# An antibody Fv against a Pacificimonas DUF3572 protein

A tyrosine stood out at the binding site, on a helix that also carried leucines, threonines and an arginine, with a group of acidic residues nearby. The target was a DUF3572 domain-containing protein from Pacificimonas, possibly just one domain of it, and the binder was an antibody Fv. All structures and binding effects described here were inferred by computation, not observed.

Target sequence: MLQSGSQDAQIVALRALTYILTEEKRAARFLSLTGYGVDDLRQAADSPQVQQAVFAFLAGYEPDLLGCAEELDMTPEELAAYAQPDRAEI

Starting Fv: VH: EVQLVESGAEVKKPGASVKVSCKASGYNFLFNAIHWVRQAPGQRLEWMGWILPIIGLTKYSQKFQDRVTITRDTSASTAYMELSSLRSEDTAIYYCARMVSRKSSESPYLSVYVLDYWGQGTLVTVSS VL: QSALTQPASVSGSPGQSITISCTGTSSLMSNRRWLSWFQQHPGKAPKLMLYDASKRPSGVSSRFSGSKSGNTASLTISGLQAEDEADYYCSSSGLFVGVVFGGGTKLTVL

Predicted complex (target, then binder):
Amino acid sequence: MLQSGSQDAQIVALRALTYILTEEKRAARFLSLTGYGVDDLRQAADSPQVQQAVFAFLAGYEPDLLGCAEELDMTPEELAAYAQPDRAEI
Amino acid sequence: EVQLVESGAEVKKPGASVKVSCKASGYNFLFNAIHWVRQAPGQRLEWMGWILPIIGLTKYSQKFQDRVTITRDTSASTAYMELSSLRSEDTAIYYCARMVSRKSSESPYLSVYVLDYWGQGTLVTVSS
Amino acid sequence: QSALTQPASVSGSPGQSITISCTGTSSLMSNRRWLSWFQQHPGKAPKLMLYDASKRPSGVSSRFSGSKSGNTASLTISGLQAEDEADYYCSSSGLFVGVVFGGGTKLTVL
Repeated sequence: MLQSGSQDAQIVALRALTYILTEEKRAARFLSLTGYGVDDLRQAADSPQVQQAVFAFLAGYEPDLLGCAEELDMTPEELAAYAQPDRAEI
Repeated sequence: EVQLVESGAEVKKPGASVKVSCKASGYNFLFNAIHWVRQAPGQRLEWMGWILPIIGLTKYSQKFQDRVTITRDTSASTAYMELSSLRSEDTAIYYCARMVSRKSSESPYLSVYVLDYWGQGTLVTVSS
Repeated sequence: QSALTQPASVSGSPGQSITISCTGTSSLMSNRRWLSWFQQHPGKAPKLMLYDASKRPSGVSSRFSGSKSGNTASLTISGLQAEDEADYYCSSSGLFVGVVFGGGTKLTVL
């Protein structure tokens, strides 16, 4: 079930961020690739920018996408769809 | 070395609140959730909730969600559990425990989350 | 009548092997939830003995082994020693669903 609603995406992004941040090597790679510092995440974890960074991070490395999907009880396809948000505003 | 050091024993009256601290050292506090688990005398272990320190995200047991608040101070590497509206049945030892991620043996993509280090426990006694 | 069922007590003599069972629902024993075993001596915090049903953390004796089949997990202690006398708890955990503990099993070494 693919969903592009902002409330659903915020919930999924926060849970995916939790998955990323609860394993030290995964967390370090996320911070390195995104350029966020710890203070940036503490202040802005629910921001649209971090939300997109989370989905891009998962889409960019299949083992993390698959692991996150399993942890969130989603298919990898459902989770990957969040990296391609609705393009109505383009 | 990993250590979790909890605050000292408390004696409280019914209706009061208690706040137990758990100071962590020897690991990266930000990326390892802290769980709170209590044990009444002669009873089983009972999970209360957890916090992920880096972003302050909490998850509470449905039993306690109306009375428990879990917080942290990242600069002090310390987690807190506050239980309000205390009753005599809240008399228990309150433990904090570190959650660590390990690799699953059944799936290369799954994490296994375990409580590998525990604080020494804080006795909270609720009596008139 | 906990969601994870353990025998209330088990006993054995020094040198024997004993097994403690932990039975749950299919959801509690699913592949997305992780089964652990804890040892607790009187007045002490629980100590992790096994995780992922059968893996030993560093510093835990190879006398402790575990398995899971269907909805039942087992902790086996071989070469039973007096210091093994303690309470033993299984748990089922998941990142977003929290932790469920079994009712505990008192092991007596006779």

Numbering runs sequentially along each chain and follows no antibody scheme. At the start, heavy-chain CDR-H1 and CDR-H2 covered a largely nonpolar patch that included target L14, L21, V38 and L41. CDR-H3 and the light chain reached the acidic stretch around target E70, E71 and D73. Each mutant was made from the baseline, the best design up to that point, and compared with it.

## CDR-H1 and CDR-H3 around target T22 and R26

Heavy-chain A33L was expected to raise affinity for the target. The alanine in CDR-H1 had made no steady contact, whereas leucine reached target T22, probably filling space beside the threonine's methyl group. Heavy-chain L52 shifted from target T22 to L21, and heavy-chain F31 picked up target L31. This mutant became the baseline.

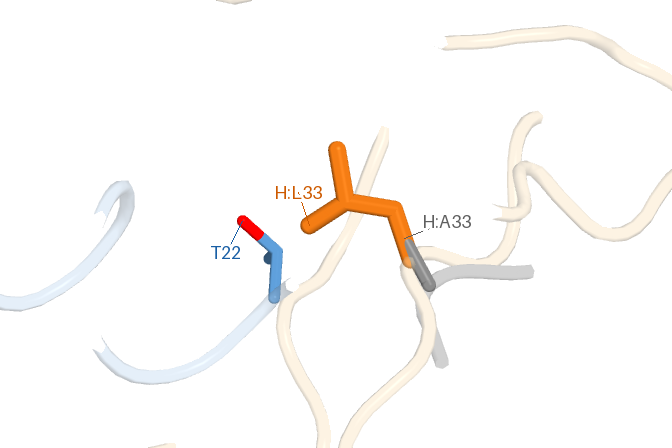
Heavy-chain A33L beside target T22, with the old side chain in gray, the new one in orange and target residues in blue. Throughout, dashed lines are the polar contacts of just the one model drawn; only those that persist from model to model count as bonds in the text.

The heavy-chain S111D mutant was predicted to lose affinity. This CDR-H3 serine had only grazed target E23 and R26, and aspartate formed a salt bridge with R26. The new contact did not explain the loss, though a carboxylate near E23 may have carried a cost. The baseline stayed as it was.

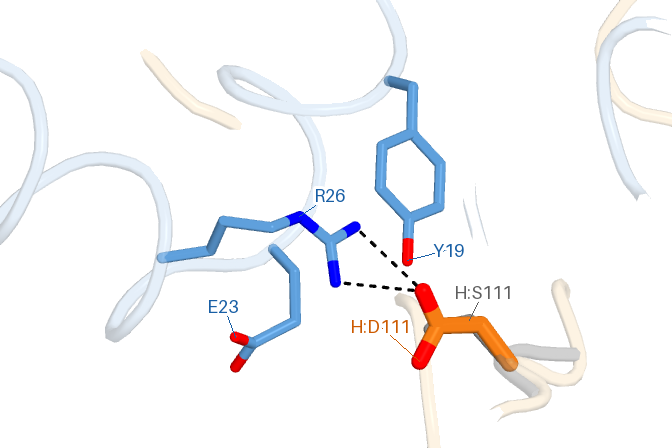
Heavy-chain S111D with target Y19, E23 and R26.

With heavy-chain Y109G and light-chain W34R together, the baseline was predicted to be outperformed. The CDR-H3 tyrosine had rested on target P63 and L66, while the glycine hydrogen-bonded through its backbone to target Y19 and R26. Removing the ring may have let the loop approach more closely. In CDR-L1, tryptophan had touched target E71, and arginine found no steady partner, although it added positive charge near an acidic surface. Neither replacement could be credited alone, and both were carried forward.

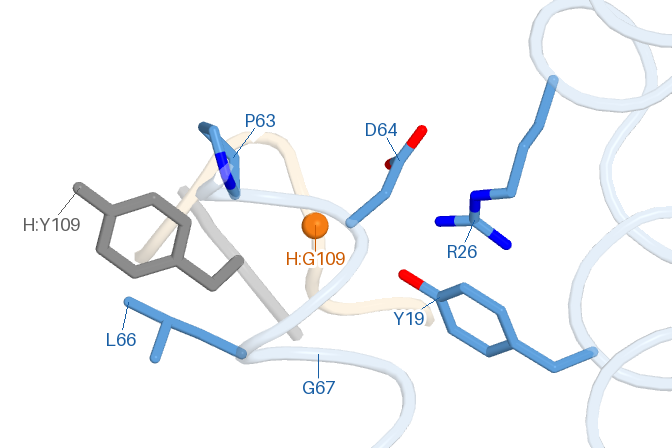
Heavy-chain Y109G with target Y19, R26, P63, D64, L66 and G67.

Heavy-chain E106R made predicted binding about the same. The CDR-H3 glutamate had lacked a steady contact, and arginine formed a salt bridge with target E70. The charges were complementary, but an exposed ion pair often repays little more than the cost of displacing water. The replacement was not kept.

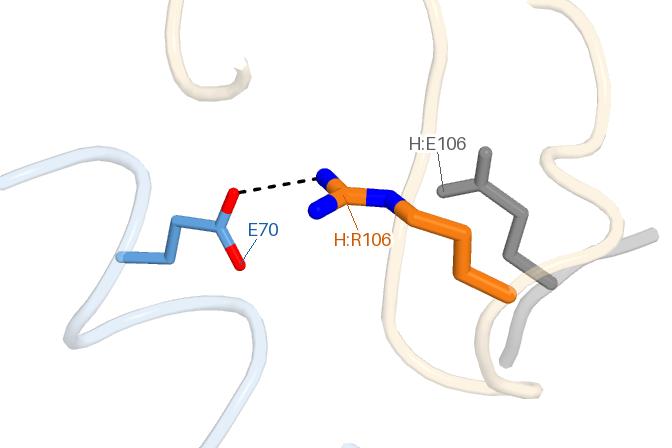
Heavy-chain E106R with target E70.

Heavy-chain S111D, now on the baseline containing G109, was expected to leave affinity roughly intact. Aspartate again turned a glancing contact into a salt bridge with target R26, while the backbone of heavy-chain G109 lost its hydrogen bond to that arginine. One partner for R26 seemed to have been traded for another. The bridge had brought no predicted gain on either background, and serine stayed.

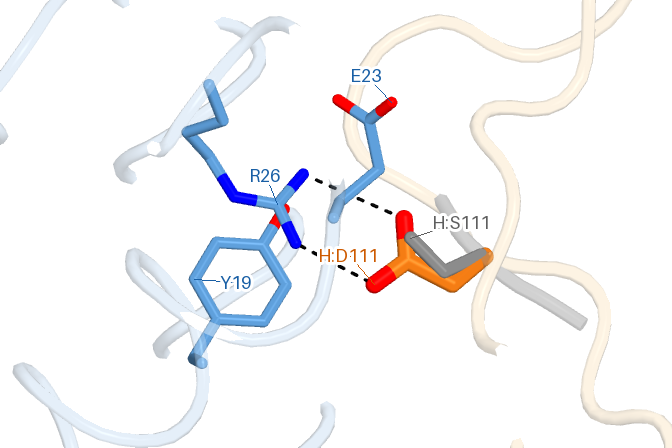
Heavy-chain S111D on the G109 background, with target Y19, E23 and R26.

The heavy-chain L33A mutant, a return to the starting residue, was predicted to lose affinity. Alanine could not reach target T22 as leucine had. Heavy-chain M99 made contact with the threonine instead, apparently without making up the difference. Leucine had now been favored on two backgrounds and was retained.

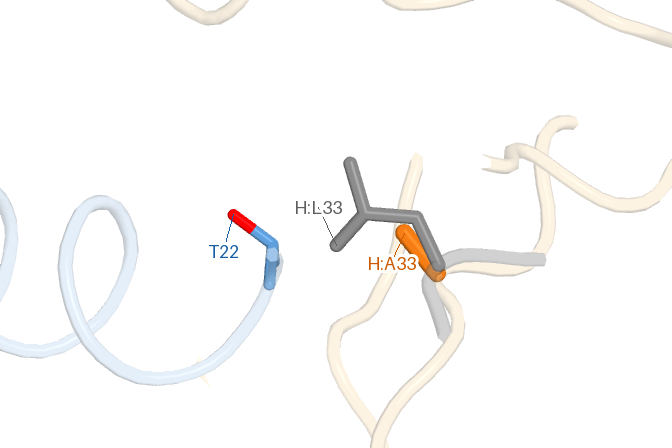
Heavy-chain L33A beside target T22.

## The nonpolar patch and CDR-L3

Against heavy-chain L30D combined with light-chain L95P, the baseline was predicted to remain the better binder. In CDR-H1, aspartate exchanged a faint contact with target V38 for a salt bridge to R42, and heavy-chain framework residue T74 lost its hydrogen bond to that arginine. In CDR-L3, leucine had lain against target Y19, whereas proline made no steady contact. Either the charge beside a nonpolar patch or the shorter, more rigid proline could have been responsible. Neither was kept.

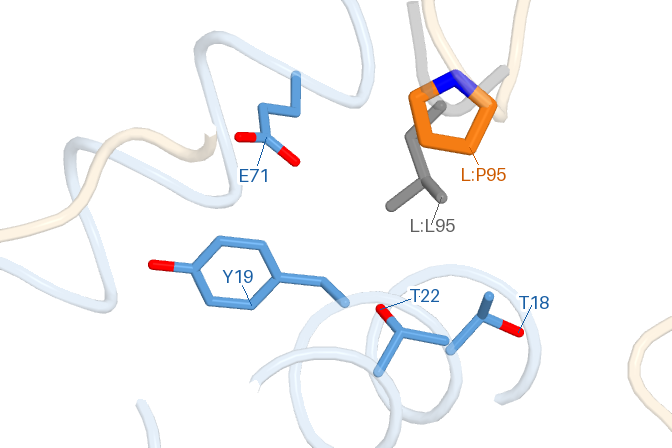
Light-chain L95P with target T18, Y19, T22 and E71.

Heavy-chain F31L and L52W together made predicted binding much weaker. The phenylalanine had spanned target L21, A27, L31 and V38, and the smaller leucine held only L21. In CDR-H2, tryptophan touched target L17, T18 and L21, where leucine had touched T18 and T22. Heavy-chain L33 also lost target T22, and heavy-chain I55 lost target L17 and A45. Shrinking one side chain while enlarging another probably spoiled a close fit, though their shares could not be separated. Both were dropped.

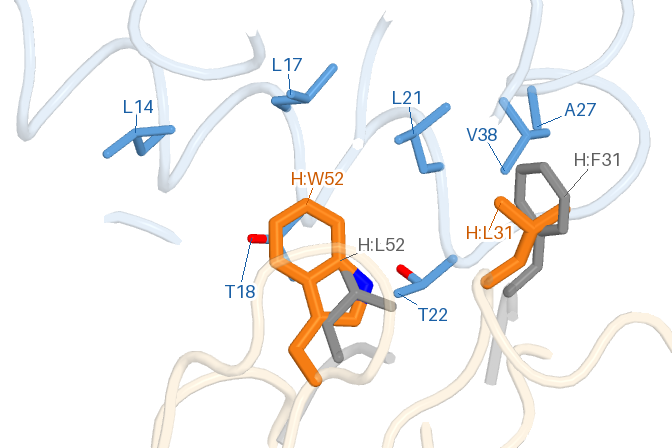
Heavy-chain F31L and L52W with target L14, L17, T18, L21, T22, A27 and V38.

Heavy-chain F31Y with S101H was expected to lower affinity sharply. Tyrosine kept target A27 and gained E24 but gave up L21, L31 and V38, as if its hydroxyl were poorly suited to those nonpolar surroundings. Histidine in CDR-H3 lay against target E23, as serine had. Heavy-chain R72 also came close to the like-charged target R42. The lost packing at position 31 was a plausible cause, but it was not tested alone. The baseline was unchanged.

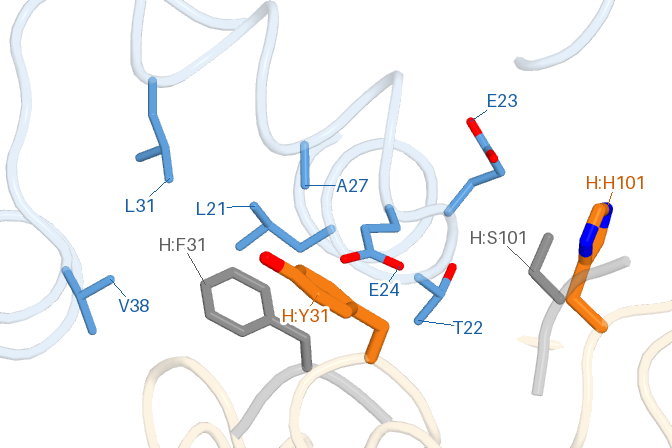
Heavy-chain F31Y and S101H with target L21, T22, E23, E24, A27, L31 and V38.

The light-chain F96Y mutant was predicted to keep about the affinity of the baseline. Phenylalanine in CDR-L3 had touched target R15, T18, E71 and L72, and tyrosine retained only R15, while light-chain L95 gained target T22. The thinner contacts did not explain the even result, although this partly polar setting may have accommodated a hydroxyl. Phenylalanine stayed.

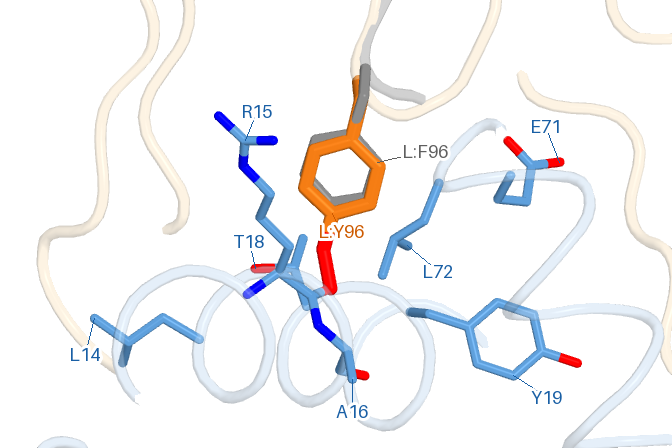
Light-chain F96Y with target L14, R15, A16, T18, Y19, E71 and L72.

## CDR-H2 near target L14 and R15

Faced with heavy-chain L57W, the baseline was predicted to be by far the better binder. Leucine had touched target L14, and tryptophan extended this to R15 and T18. Elsewhere in the heavy chain, however, F31 lost target V38, L52 lost target T22 and I55 lost target L17. The bulky indole probably pushed its neighbors out of place, so that wider local contact came at the expense of the overall fit. Leucine was retained.

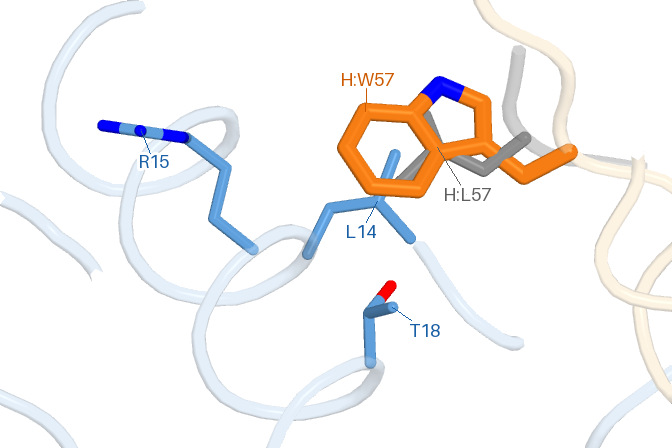
Heavy-chain L57W with target L14, R15 and T18.

Heavy-chain K59E made predicted binding stronger. Lysine had made no steady contact, and glutamate formed a salt bridge with target R15. The reversal probably helped both by removing a positive charge near the arginine and by supplying a negative one. The gain came despite heavy-chain L52 losing target T22 and heavy-chain T74 losing its hydrogen bond to target R42. This mutant became the baseline.

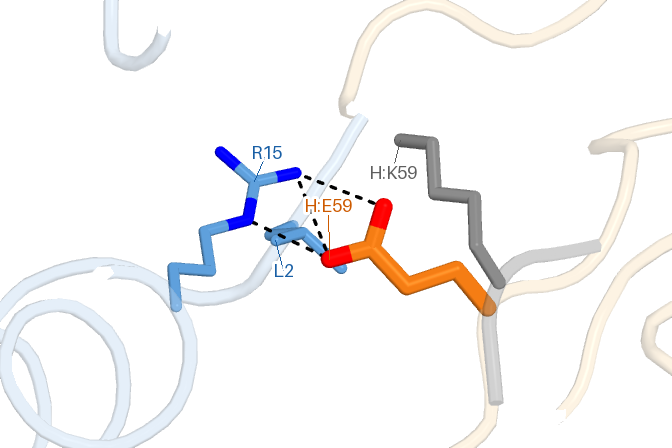
Heavy-chain K59E with target L2 and R15.

## CDR-H3 and the light chain along the charged surface

Heavy-chain L110H with light-chain L95M was expected to leave affinity about where it was. Histidine hydrogen-bonded to target E70, against which leucine had simply rested. Methionine touched target T18 in place of the leucine's contact with Y19, and light-chain R34 gained a salt bridge to target E71. The added polar contacts brought no net predicted benefit, and opposing effects of the two replacements could not be excluded. Neither was adopted.

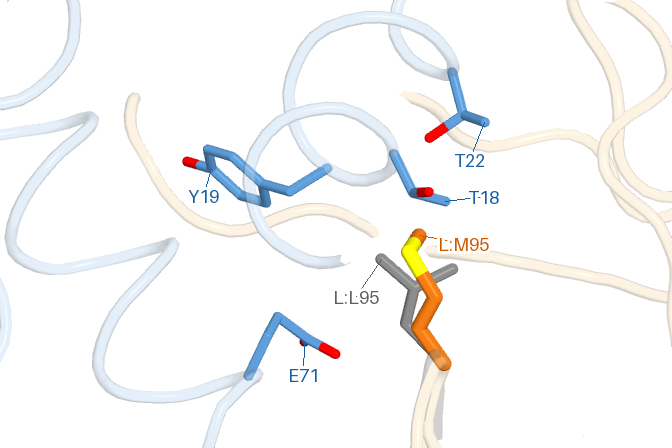
Light-chain L95M with target T18, Y19, T22 and E71.

The mutant combining heavy-chain L110F and light-chain R32K was predicted to hold the baseline's affinity, more or less. Phenylalanine broadened the contact with target E70 to include L66 and G67. Lysine in CDR-L1 preserved the arginine's salt bridge to target D73 and its contact with E70, though it packed less against D73. This part of the interface appeared to accept varied shapes without rewarding them, and the baseline stood.

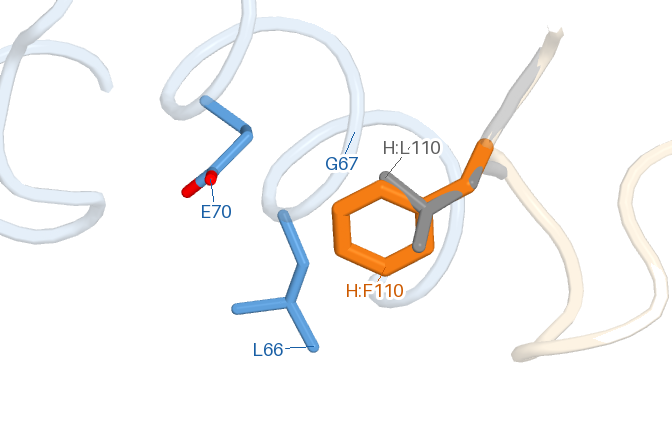
Heavy-chain L110F with target L66, G67 and E70.

With heavy-chain S101T, the baseline was predicted to be roughly matched. Threonine kept the serine's contact with target E23 and added a hydrogen bond to the backbone of target T22. Serine had made that bond in the E106R mutant, so the extra methyl group probably offered little that was new. It was not carried forward.

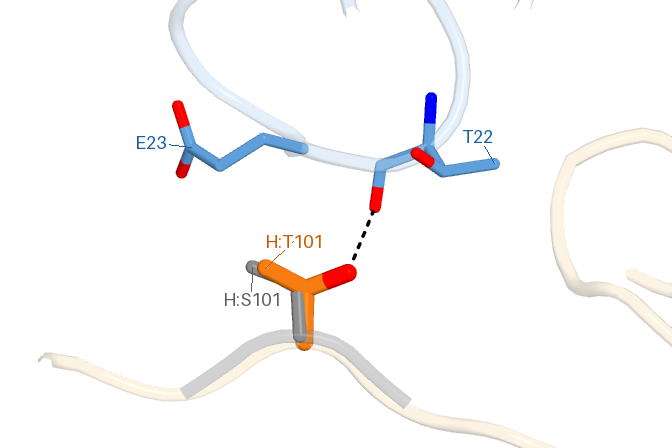
Heavy-chain S101T with target T22 and E23.

Heavy-chain S111N made no clear difference to predicted binding. In this baseline, serine already hydrogen-bonded to target R26. Asparagine did the same and also touched E23, while heavy-chain Y113 lost contact with target E71. One small polar side chain seemed to serve as well as the other, and serine remained.

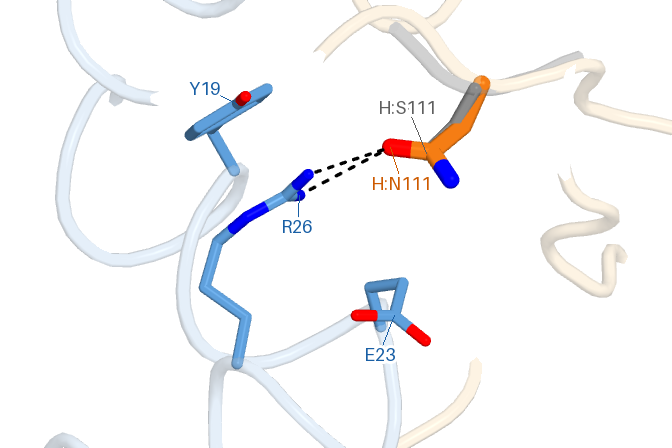
Heavy-chain S111N with target Y19, E23 and R26.

Heavy-chain S111Y was expected to leave affinity largely unchanged. Tyrosine lay against target E23 and R26 in place of the serine's hydrogen bond to R26. Heavy-chain P108 lost target P63, and heavy-chain G109 lost its backbone bond to target Y19. The ring's new packing may have offset these losses, but it was not kept.

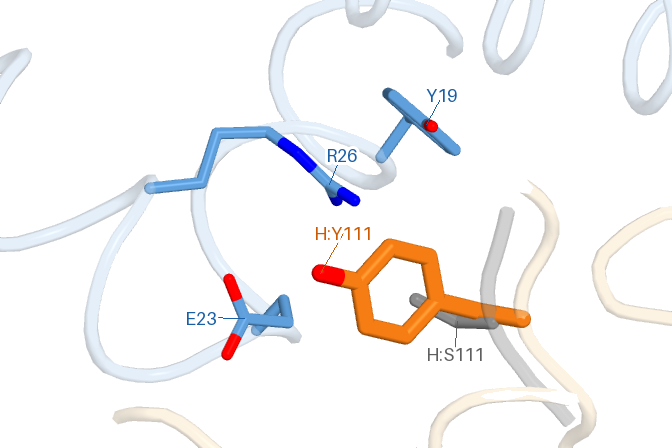
Heavy-chain S111Y with target Y19, E23 and R26.

The light-chain R32P mutant was predicted to retain about the same affinity. Arginine had touched target E70 and formed a salt bridge with D73, and proline made no steady contact. Light-chain R33 and R34 formed salt bridges with target E70 and D73, respectively, which suggested that neighboring arginines could stand in for the missing one. The baseline was kept.

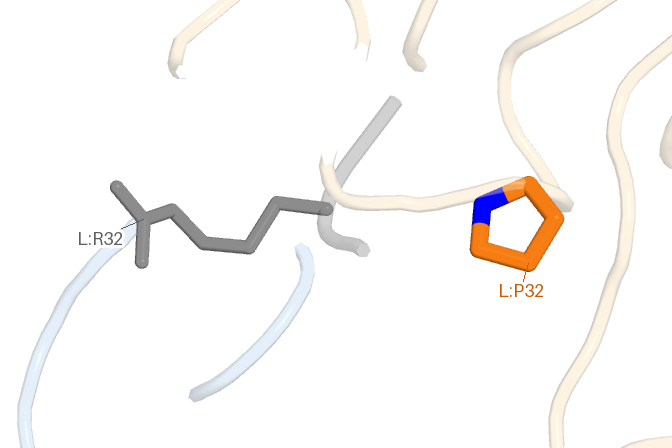
Light-chain R32P, with the old binder laid onto the new pose and no target residue close enough to be drawn.

## The complete interface

The best design carried heavy-chain A33L, K59E and Y109G and light-chain W34R. It was predicted to bind far better than the starting Fv, and its interface was modelled with confidence.

Final Fv: VH: EVQLVESGAEVKKPGASVKVSCKASGYNFLFNLIHWVRQAPGQRLEWMGWILPIIGLTEYSQKFQDRVTITRDTSASTAYMELSSLRSEDTAIYYCARMVSRKSSESPGLSVYVLDYWGQGTLVTVSS VL: QSALTQPASVSGSPGQSITISCTGTSSLMSNRRRLSWFQQHPGKAPKLMLYDASKRPSGVSSRFSGSKSGNTASLTISGLQAEDEADYYCSSSGLFVGVVFGGGTKLTVL

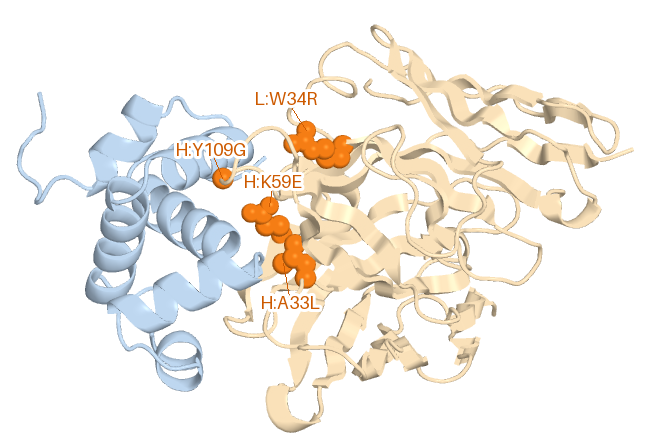
The whole final complex, with the target in pale blue, the binder in pale orange and side chains that differ from the start as orange spheres.

The predictions favored closely fitted nonpolar side chains in CDR-H1 and CDR-H2. Heavy-chain L33 covered target T22, and heavy-chain F31 lay on target L21, A27 and V38. Heavy-chain L52, I54, I55 and L57 continued this packing across target L14, L17, T18, V38, L41 and A45. Beside that patch, the predictions favored an acid at heavy-chain position 59, facing target R15. They also favored heavy-chain G109, with its backbone bonded to target Y19, as a pair with light-chain R34.

The rest of the interface looked more permissive. Light-chain L95 and F96 supplied packing around target Y19, R15 and L72, and CDR-L1 supplied positive charge near target E70 and D73, apparently from any of several positions. Heavy-chain positions 101, 106, 110 and 111 each accepted alternatives without a predicted gain.

The predictions argued against tryptophan at heavy-chain position 57 and alanine at 33. They also disfavored the paired changes that replaced heavy-chain F31, and heavy-chain L30D combined with light-chain L95P. New salt bridges to target R26, R42 or E70 came with no predicted improvement, and broader contact at one position was a poor trade when the surrounding nonpolar packing came loose.